Researcher: The target is a DUF1659 domain-containing protein from Romboutsia.

Target sequence: MAVVATKNPSGLKLRLSAGKDPETDKLIVKSRTYGNVNPSASNDALYEVGEVIFNLMDSTKFSLLEVSRVDNTVLSA

Starting nanobody, numbered sequentially: QVQLVESGGGLVQAGGSLRLSCAASGFTSDDYIVAWYRQAPGKEREWVAAINIANGKTKYADSVKGRFTISRDNAKNTVYLQMNSLKPEDTAVYYCYVIDENGYWGQGTQVTVSA

The two are predicted to dock like this:
């Protein structure tokens, strides 16, 4: 039996920098995932959503590191 | 249970105004964004405006800046889209979308602007 793929709604993940930890000098990274994104949405459309979300945050506290599609494809046999 | 109920759509003459409402219930977080999208026949759903519920910051698509205003009444858990100086090209189904971990879309409300 061939494996069947079911594409569930995708997530959109932002990775944000919150500056450096003064004790460790490591970048403080926070991640947020946002749901119910069309799994067939274009990369341009997804990036636009990511930018809108980021621009609505308190950007004086954060820098945008990455925008990622989180695939929620379920595989079954 | 999370529910989004849109209202306020209708038929209006060009140059007129409408106010859309998106009433939200069942949310347990106050760290989310509400966006308005619209979809005209035969076109992709496009972003119109968004508001951060926690800090009140807003952002608008260029096509609606100066004409549309998004706002929130925290006591009523309702987000509004005040649409002024309406044009026929604003005709679309307008959807609210709660941007959080789960993601929720409303059912849509029709706005029709006649010439």
């Amino acid at each position: 039996m061939a494996v069947v793929a079911t594409k569930n709604p995708s997530g959109l993940k932002l990775r944000l920098s919150a500056g450096k930890d003064p004790e460790t000098d490591k970048l403080i990274v926070k991640s947020r995932t946002y749901g119910n994104v069309n799994p067939s949405a274009s990369n341009d459309a997804l990036y636009e959503v990511g930018e809108v979300i980021f621009n609505l945050m308190d950007s004086t506290k954060f820098s945008l590191l990455e925008v990622s599609r989180v695939d929620n494809t379920v595989l079954s046999a | 249970q999370v529910q989004l109920v849109e209202s306020g759509g209708g038929l209006v003459q060009a140059g007129g105004s409408l106010r859309l409402s998106c009433a939200a219930s069942g949310f347990t977080s106050d760290d989310y964004i509400v966006a308005w999208y619209r979809q005209a026949p035969g076109k992709e759903r496009e972003w119109v405006a968004a508001i951060n519920i926690a800090n009140g910051k807003t952002k608008y698509a260029d096509s609606v800046k100066g004409r549309f205003t998004i706002s929130r009444d925290n006591a009523k858990n309702t987000v509004y889209l005040q649409m002024n100086s309406l044009k026929p090209e604003d005709t679309a189904v307008y959807y609210c979308y709660v941007i959080d971990e789960n993601g929720y879309w409303g059912q849509g409300t029709q706005v029709t602007v006649s010439a």

Modeller: All structures and changes in binding here are predictions, not measurements.

Researcher: What does T58F do, in the binder's CDR2?

Modeller: T58 only grazes L56 on a target helix. With phenylalanine, predicted binding is weaker, and the starting design remains the running best. The mutant has no reliable placement on the target, so contacts can't tell us why, though a bulky ring may fit poorly here.

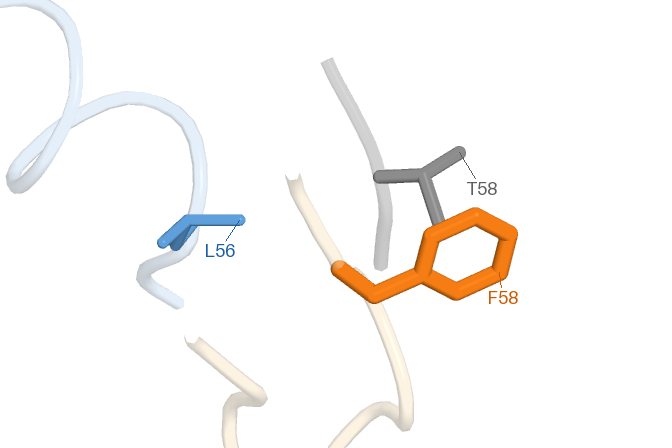
T58F beside target L56, with the old side chain in gray, the new one in orange and target residues in blue. Only one of the repeated predictions is pictured each time, with dashes for its possible hydrogen bonds; some don't hold up in repeat predictions, and the text doesn't count them.

Researcher: How about I99M, in CDR3?

Modeller: I99 rests against the target's strand residue Y34 and helix residue I53. Predicted binding is stronger, making this mutant the running best. M99 packs against I53, and binder K59 picks up target V52. A flexible hydrophobic chain may let the surfaces settle together differently.

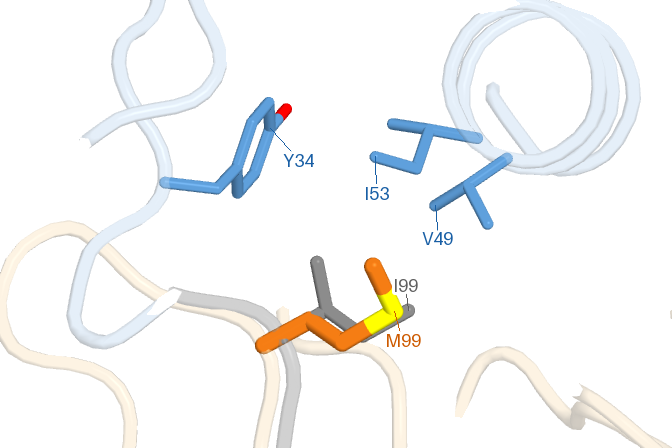
I99M with target Y34, V49 and I53.

Researcher: And D100T, next door?

Modeller: D100 makes a backbone-to-backbone hydrogen bond with G35 in a target loop. The mutation gives stronger predicted binding and joins I99M in the running best. T100 keeps that bond, while binder K59 loses contact with target N55. The contacts don't explain the gain, but threonine favors an extended backbone, which could suit this pairing.

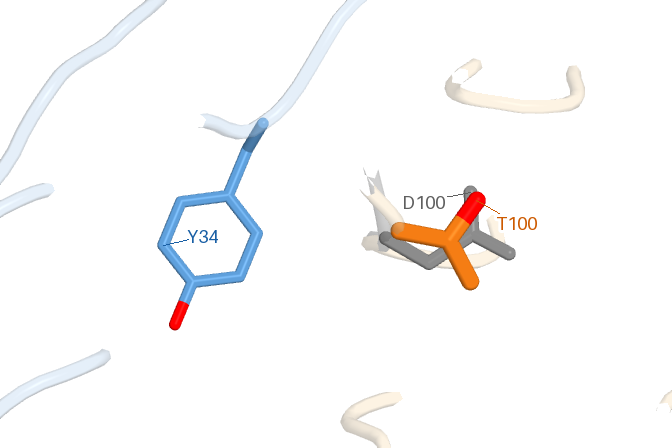
D100T with target Y34.

Researcher: What happens with N102D, further along CDR3?

Modeller: N102 only brushes target G35 and N36 in the running best. Predicted binding is essentially unchanged, so the mutation isn't kept. D102 makes the same faint contact, and the two residues' similar shape probably matters more here than the added charge.

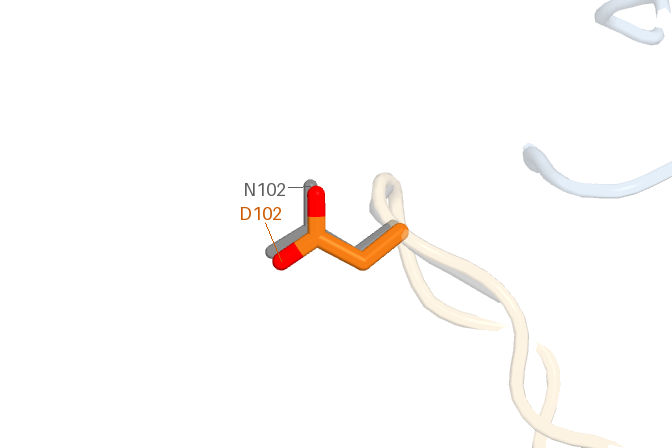
N102D, with no target residue close enough to be drawn.

Researcher: What about G103H in the same loop?

Modeller: The backbone of G103 hydrogen-bonds to target N36. Histidine makes predicted binding much weaker, and glycine stays. No convincing complex emerges. Glycine allows close approaches and backbone angles that other residues struggle with, and this position may need either.

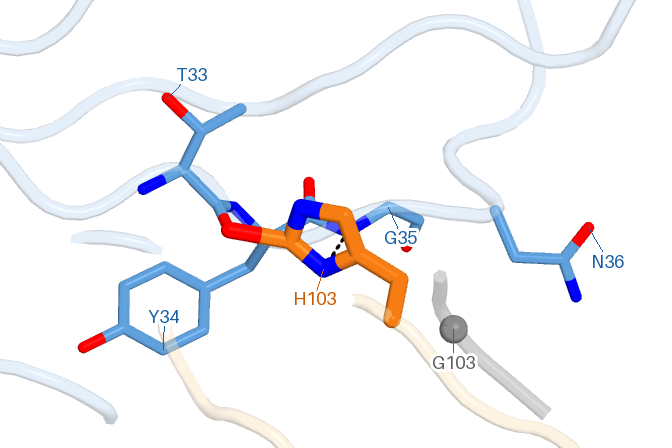
G103H with target T33, Y34, G35 and N36.

Researcher: How does Y97D fare, near the base of CDR3?

Modeller: The Y97 side chain hydrogen-bonds to the backbone of target G35. Predicted binding is far weaker for this mutant, which is dropped. Its position on the target is uncertain. Aspartate is probably too short to reach G35, and it can't normally donate a hydrogen bond.

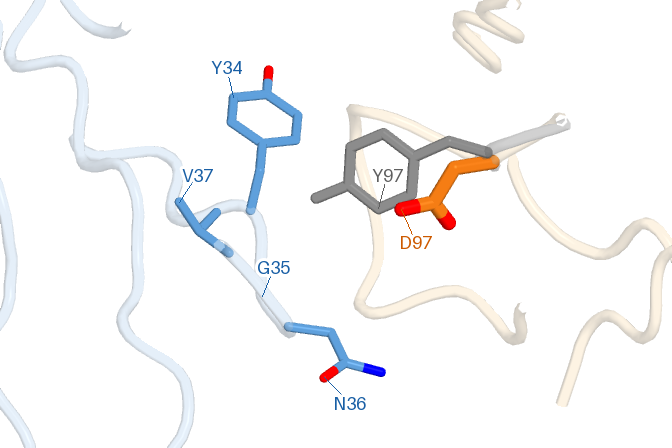
Y97D laid onto the earlier design's pose, with target Y34, G35, N36 and V37.

Researcher: What if M99I restores the starting residue?

Modeller: In the running best, M99 lies against both Y34 and I53 of the target. The reversal leaves predicted binding much weaker, so methionine stays. There is no trustworthy pose to explain it. This mutant differs from the start only by D100T, so threonine's benefit seems to depend on the residues around it.

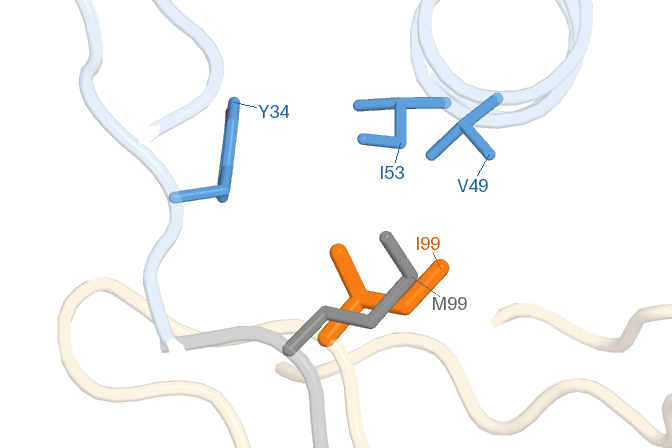
M99I with target Y34, V49 and I53.

Researcher: And Y97R?

Modeller: That replaces the tyrosine bonded to target G35. Predicted binding comes out weaker, and the running best stands. R97 makes the same bond, but binder N55, over in CDR2, loses its hydrogen bond to the backbone of target L56. Arginine may reach G35 at the cost of shifting the rest of this binder.

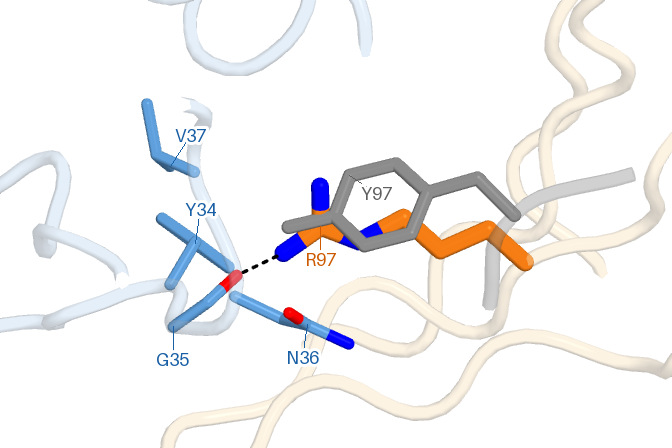
Y97R with target Y34, G35, N36 and V37.

Researcher: What does T58I/K59L/M99I/N102D do?

Modeller: Beforehand, T58 skims target L56, K59 lies on V52 and L56, M99 sits against Y34 and I53, and N102 brushes G35 and N36. Together the mutations make predicted binding stronger, and all four enter the running best alongside T100.

L59 packs against target N55 and L56, while the other three positions keep their partners. In the binder's framework, E44 gains a hydrogen bond to target S42, and W105 loses contact with target N36. Leucine plausibly suits the hydrophobic helix face, but this mutant can't assign credit to any one mutation.

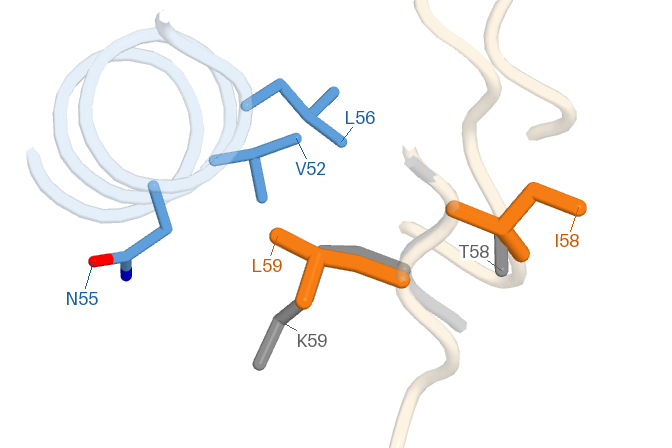
K59L and T58I with target V52, N55 and L56.

Researcher: How about Y104T, at the end of CDR3?

Modeller: Y104 has only marginal contact with target N36. Threonine gives weaker predicted binding and isn't adopted. T104 is just as peripheral, and binder L59 and W105 even gain contacts with target V52 and N38, respectively. Those changes don't account for the loss. The ring may instead support the binder's own loop.

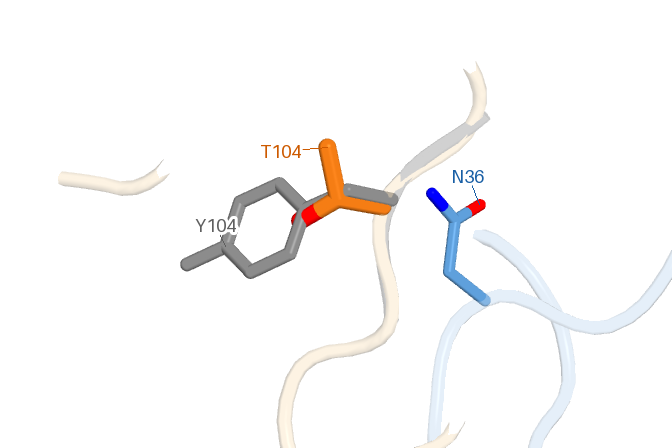
Y104T with target N36.

Researcher: What happens with L59K on its own?

Modeller: L59 covers N55 and L56 on the target helix. With lysine back, predicted binding is weaker, so leucine is retained. K59 hardly reaches either residue. This isolates a contribution from leucine in the running best, probably because a compact nonpolar side chain packs on L56 better than a flexible, charged one.

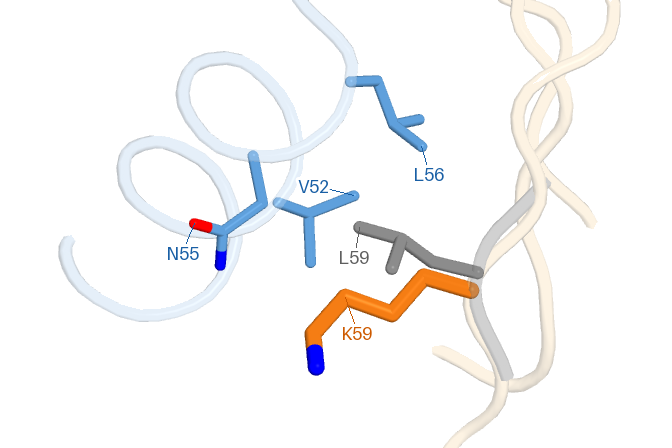
L59K with target V52, N55 and L56.

Researcher: And I58T/I99F/E101Y/D102G?

Modeller: I58 grazes target L56, I99 packs against Y34 and I53, E101 pairs its backbone with G35, and D102 brushes G35 and N36. For this combination predicted binding is far weaker, and none of it carries forward.

F99 adds target V49, and Y101 adds T33 while keeping its backbone bond. Positions 58 and 102 stay peripheral. Binder K57 gains a bond to the backbone of target N55, and L59 reaches V52. However, the binder loses the bonds from its E44 to S42 and its N55 to L56, along with W47's packing on target E48. The larger rings may displace the binder, but any of the mutations could be responsible.

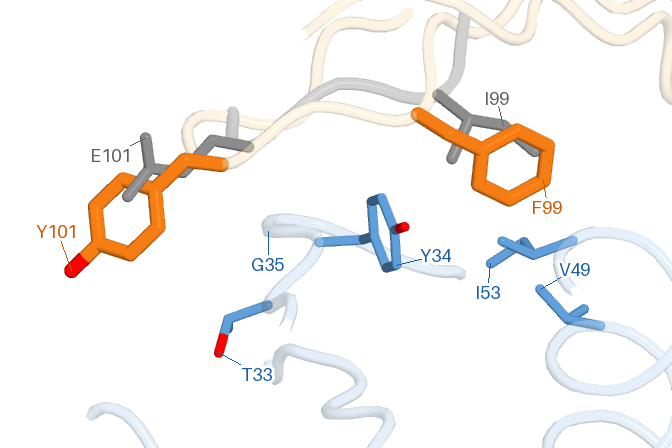
I99F and E101Y with target T33, Y34, G35, V49 and I53.

Researcher: What does D102G do alone?

Modeller: It removes an aspartate that scarcely meets target G35 and N36. Predicted binding is much weaker, so D102 stays. The mutant finds no dependable pose. Glycine may loosen the CDR3 turn, and this mutation could account for much of the previous mutant's loss.

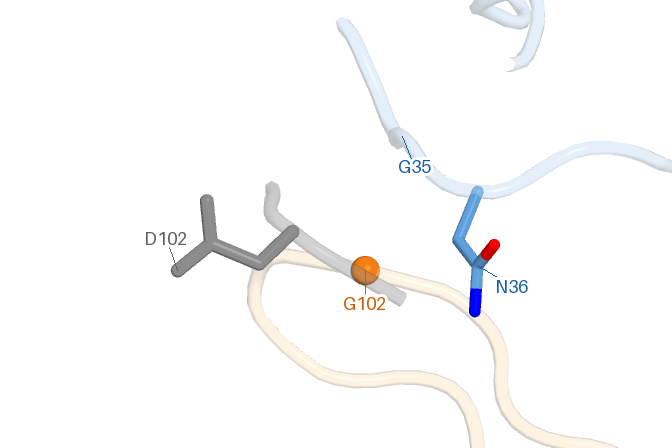
D102G with target G35 and N36.

Researcher: How does Y104F compare with the running best?

Modeller: Y104 sits at the edge of target N36. Predicted binding is about the same, and tyrosine is kept. F104 remains at that edge, while binder L59 gains target V52. Taken with Y104T, this suggests that the ring matters and the hydroxyl is dispensable.

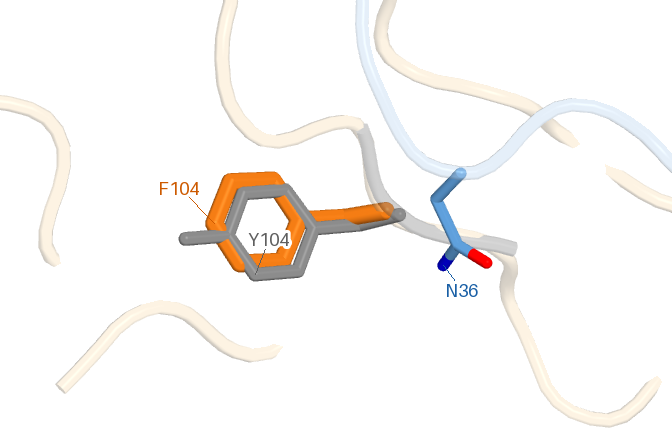
Y104F with target N36.

Researcher: And D102Q?

Modeller: Again, D102 makes only glancing contact with target G35 and N36. Glutamine leaves predicted binding far weaker and is discarded. Q102 touches just as little, and binder K57 gains a bond to the backbone of target N55, so the contacts offer no explanation. Asparagine and aspartate can both stabilize turns by bonding to nearby backbone. That would fit their similar results, since glutamine is longer and glycine has no side chain.

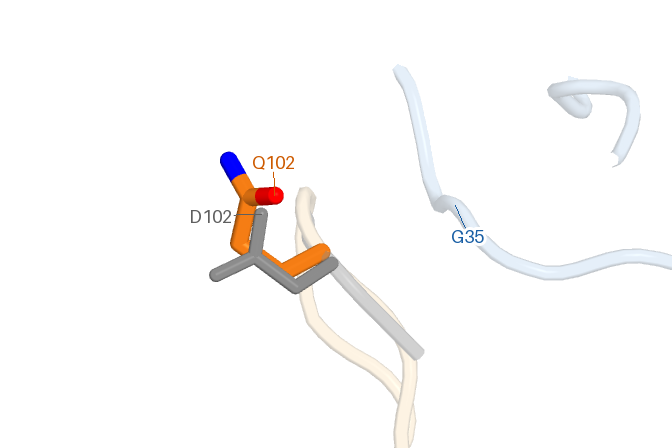
D102Q with target G35.

Researcher: What about A50Q, in CDR2?

Modeller: A50 lightly contacts V52 and L56 on the target helix. Much weaker predicted binding follows, and alanine stays. The mutant can't be placed with confidence. A longer, polar side chain probably crowds a hydrophobic spot where a methyl group fits.

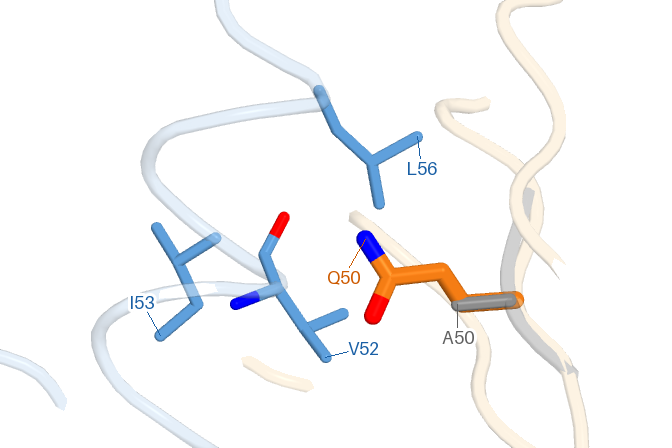
A50Q laid onto the earlier design's pose, with target V52, I53 and L56.

Researcher: What does Y97R do in the present running best?

Modeller: Y97 still hydrogen-bonds to the backbone of target G35. This time predicted binding is stronger, and the mutant becomes the running best. R97 keeps the bond, binder W47 gains a hydrogen bond to target E48, L59 packs on target V52, and W105 packs on target N36. The background differs from the earlier Y97R mutant at positions 58, 59, 99 and 102, which may let arginine fit without disturbing CDR2.

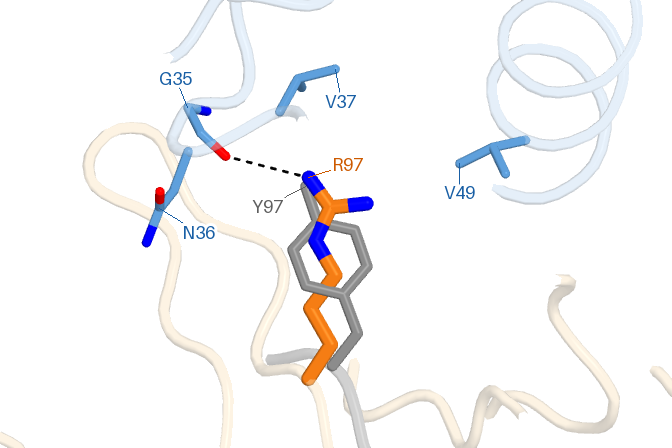
Y97R with target G35, N36, V37 and V49.

Researcher: Which design is best overall?

Modeller: That one, which is T58I/K59L/Y97R/D100T/N102D relative to the start. Its predicted binding is much stronger than the starting design's, although confidence in the modelled interface is only moderate.

Its sequence is: QVQLVESGGGLVQAGGSLRLSCAASGFTSDDYIVAWYRQAPGKEREWVAAINIANGKILYADSVKGRFTISRDNAKNTVYLQMNSLKPEDTAVYYCRVITEDGYWGQGTQVTVSA

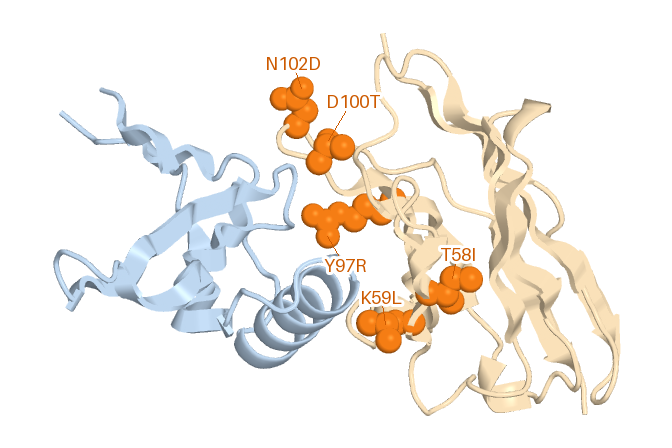
The whole final complex, with the target in pale blue, the binder in pale orange and side chains that differ from the start as orange spheres.

Researcher: So what does this target want from a binder?

Modeller: The predictions favor hydrophobic cover for the target's helical residues V49, V52, I53 and L56. Binder I33, Y37, W47, L59 and I99 supply it, with leucine preferred over lysine at 59 and a small residue at 50. Around that patch, binder N52, N55 and K57 bond to the backbone of target L56 and M57, while binder E44 and W47 bond to target S42 and E48.

The other anchor is the target loop at G35 and N36, held by the backbones of binder T100, E101 and G103, and by R97 and W105. The predictions favor a long hydrogen-bond donor at 97, aspartate or asparagine at 102, glycine at 103 and an aromatic ring at 104. The choice between tyrosine and arginine at 97, or methionine and isoleucine at 99, depends on the rest of the binder.

They argue against glutamine at 50, phenylalanine at 58, aspartate at 97, glycine or glutamine at 102, histidine at 103 and threonine at 104. Several of these positions hardly contact the target, so the predictions also favor preserving residues that appear to shape the binder's loops.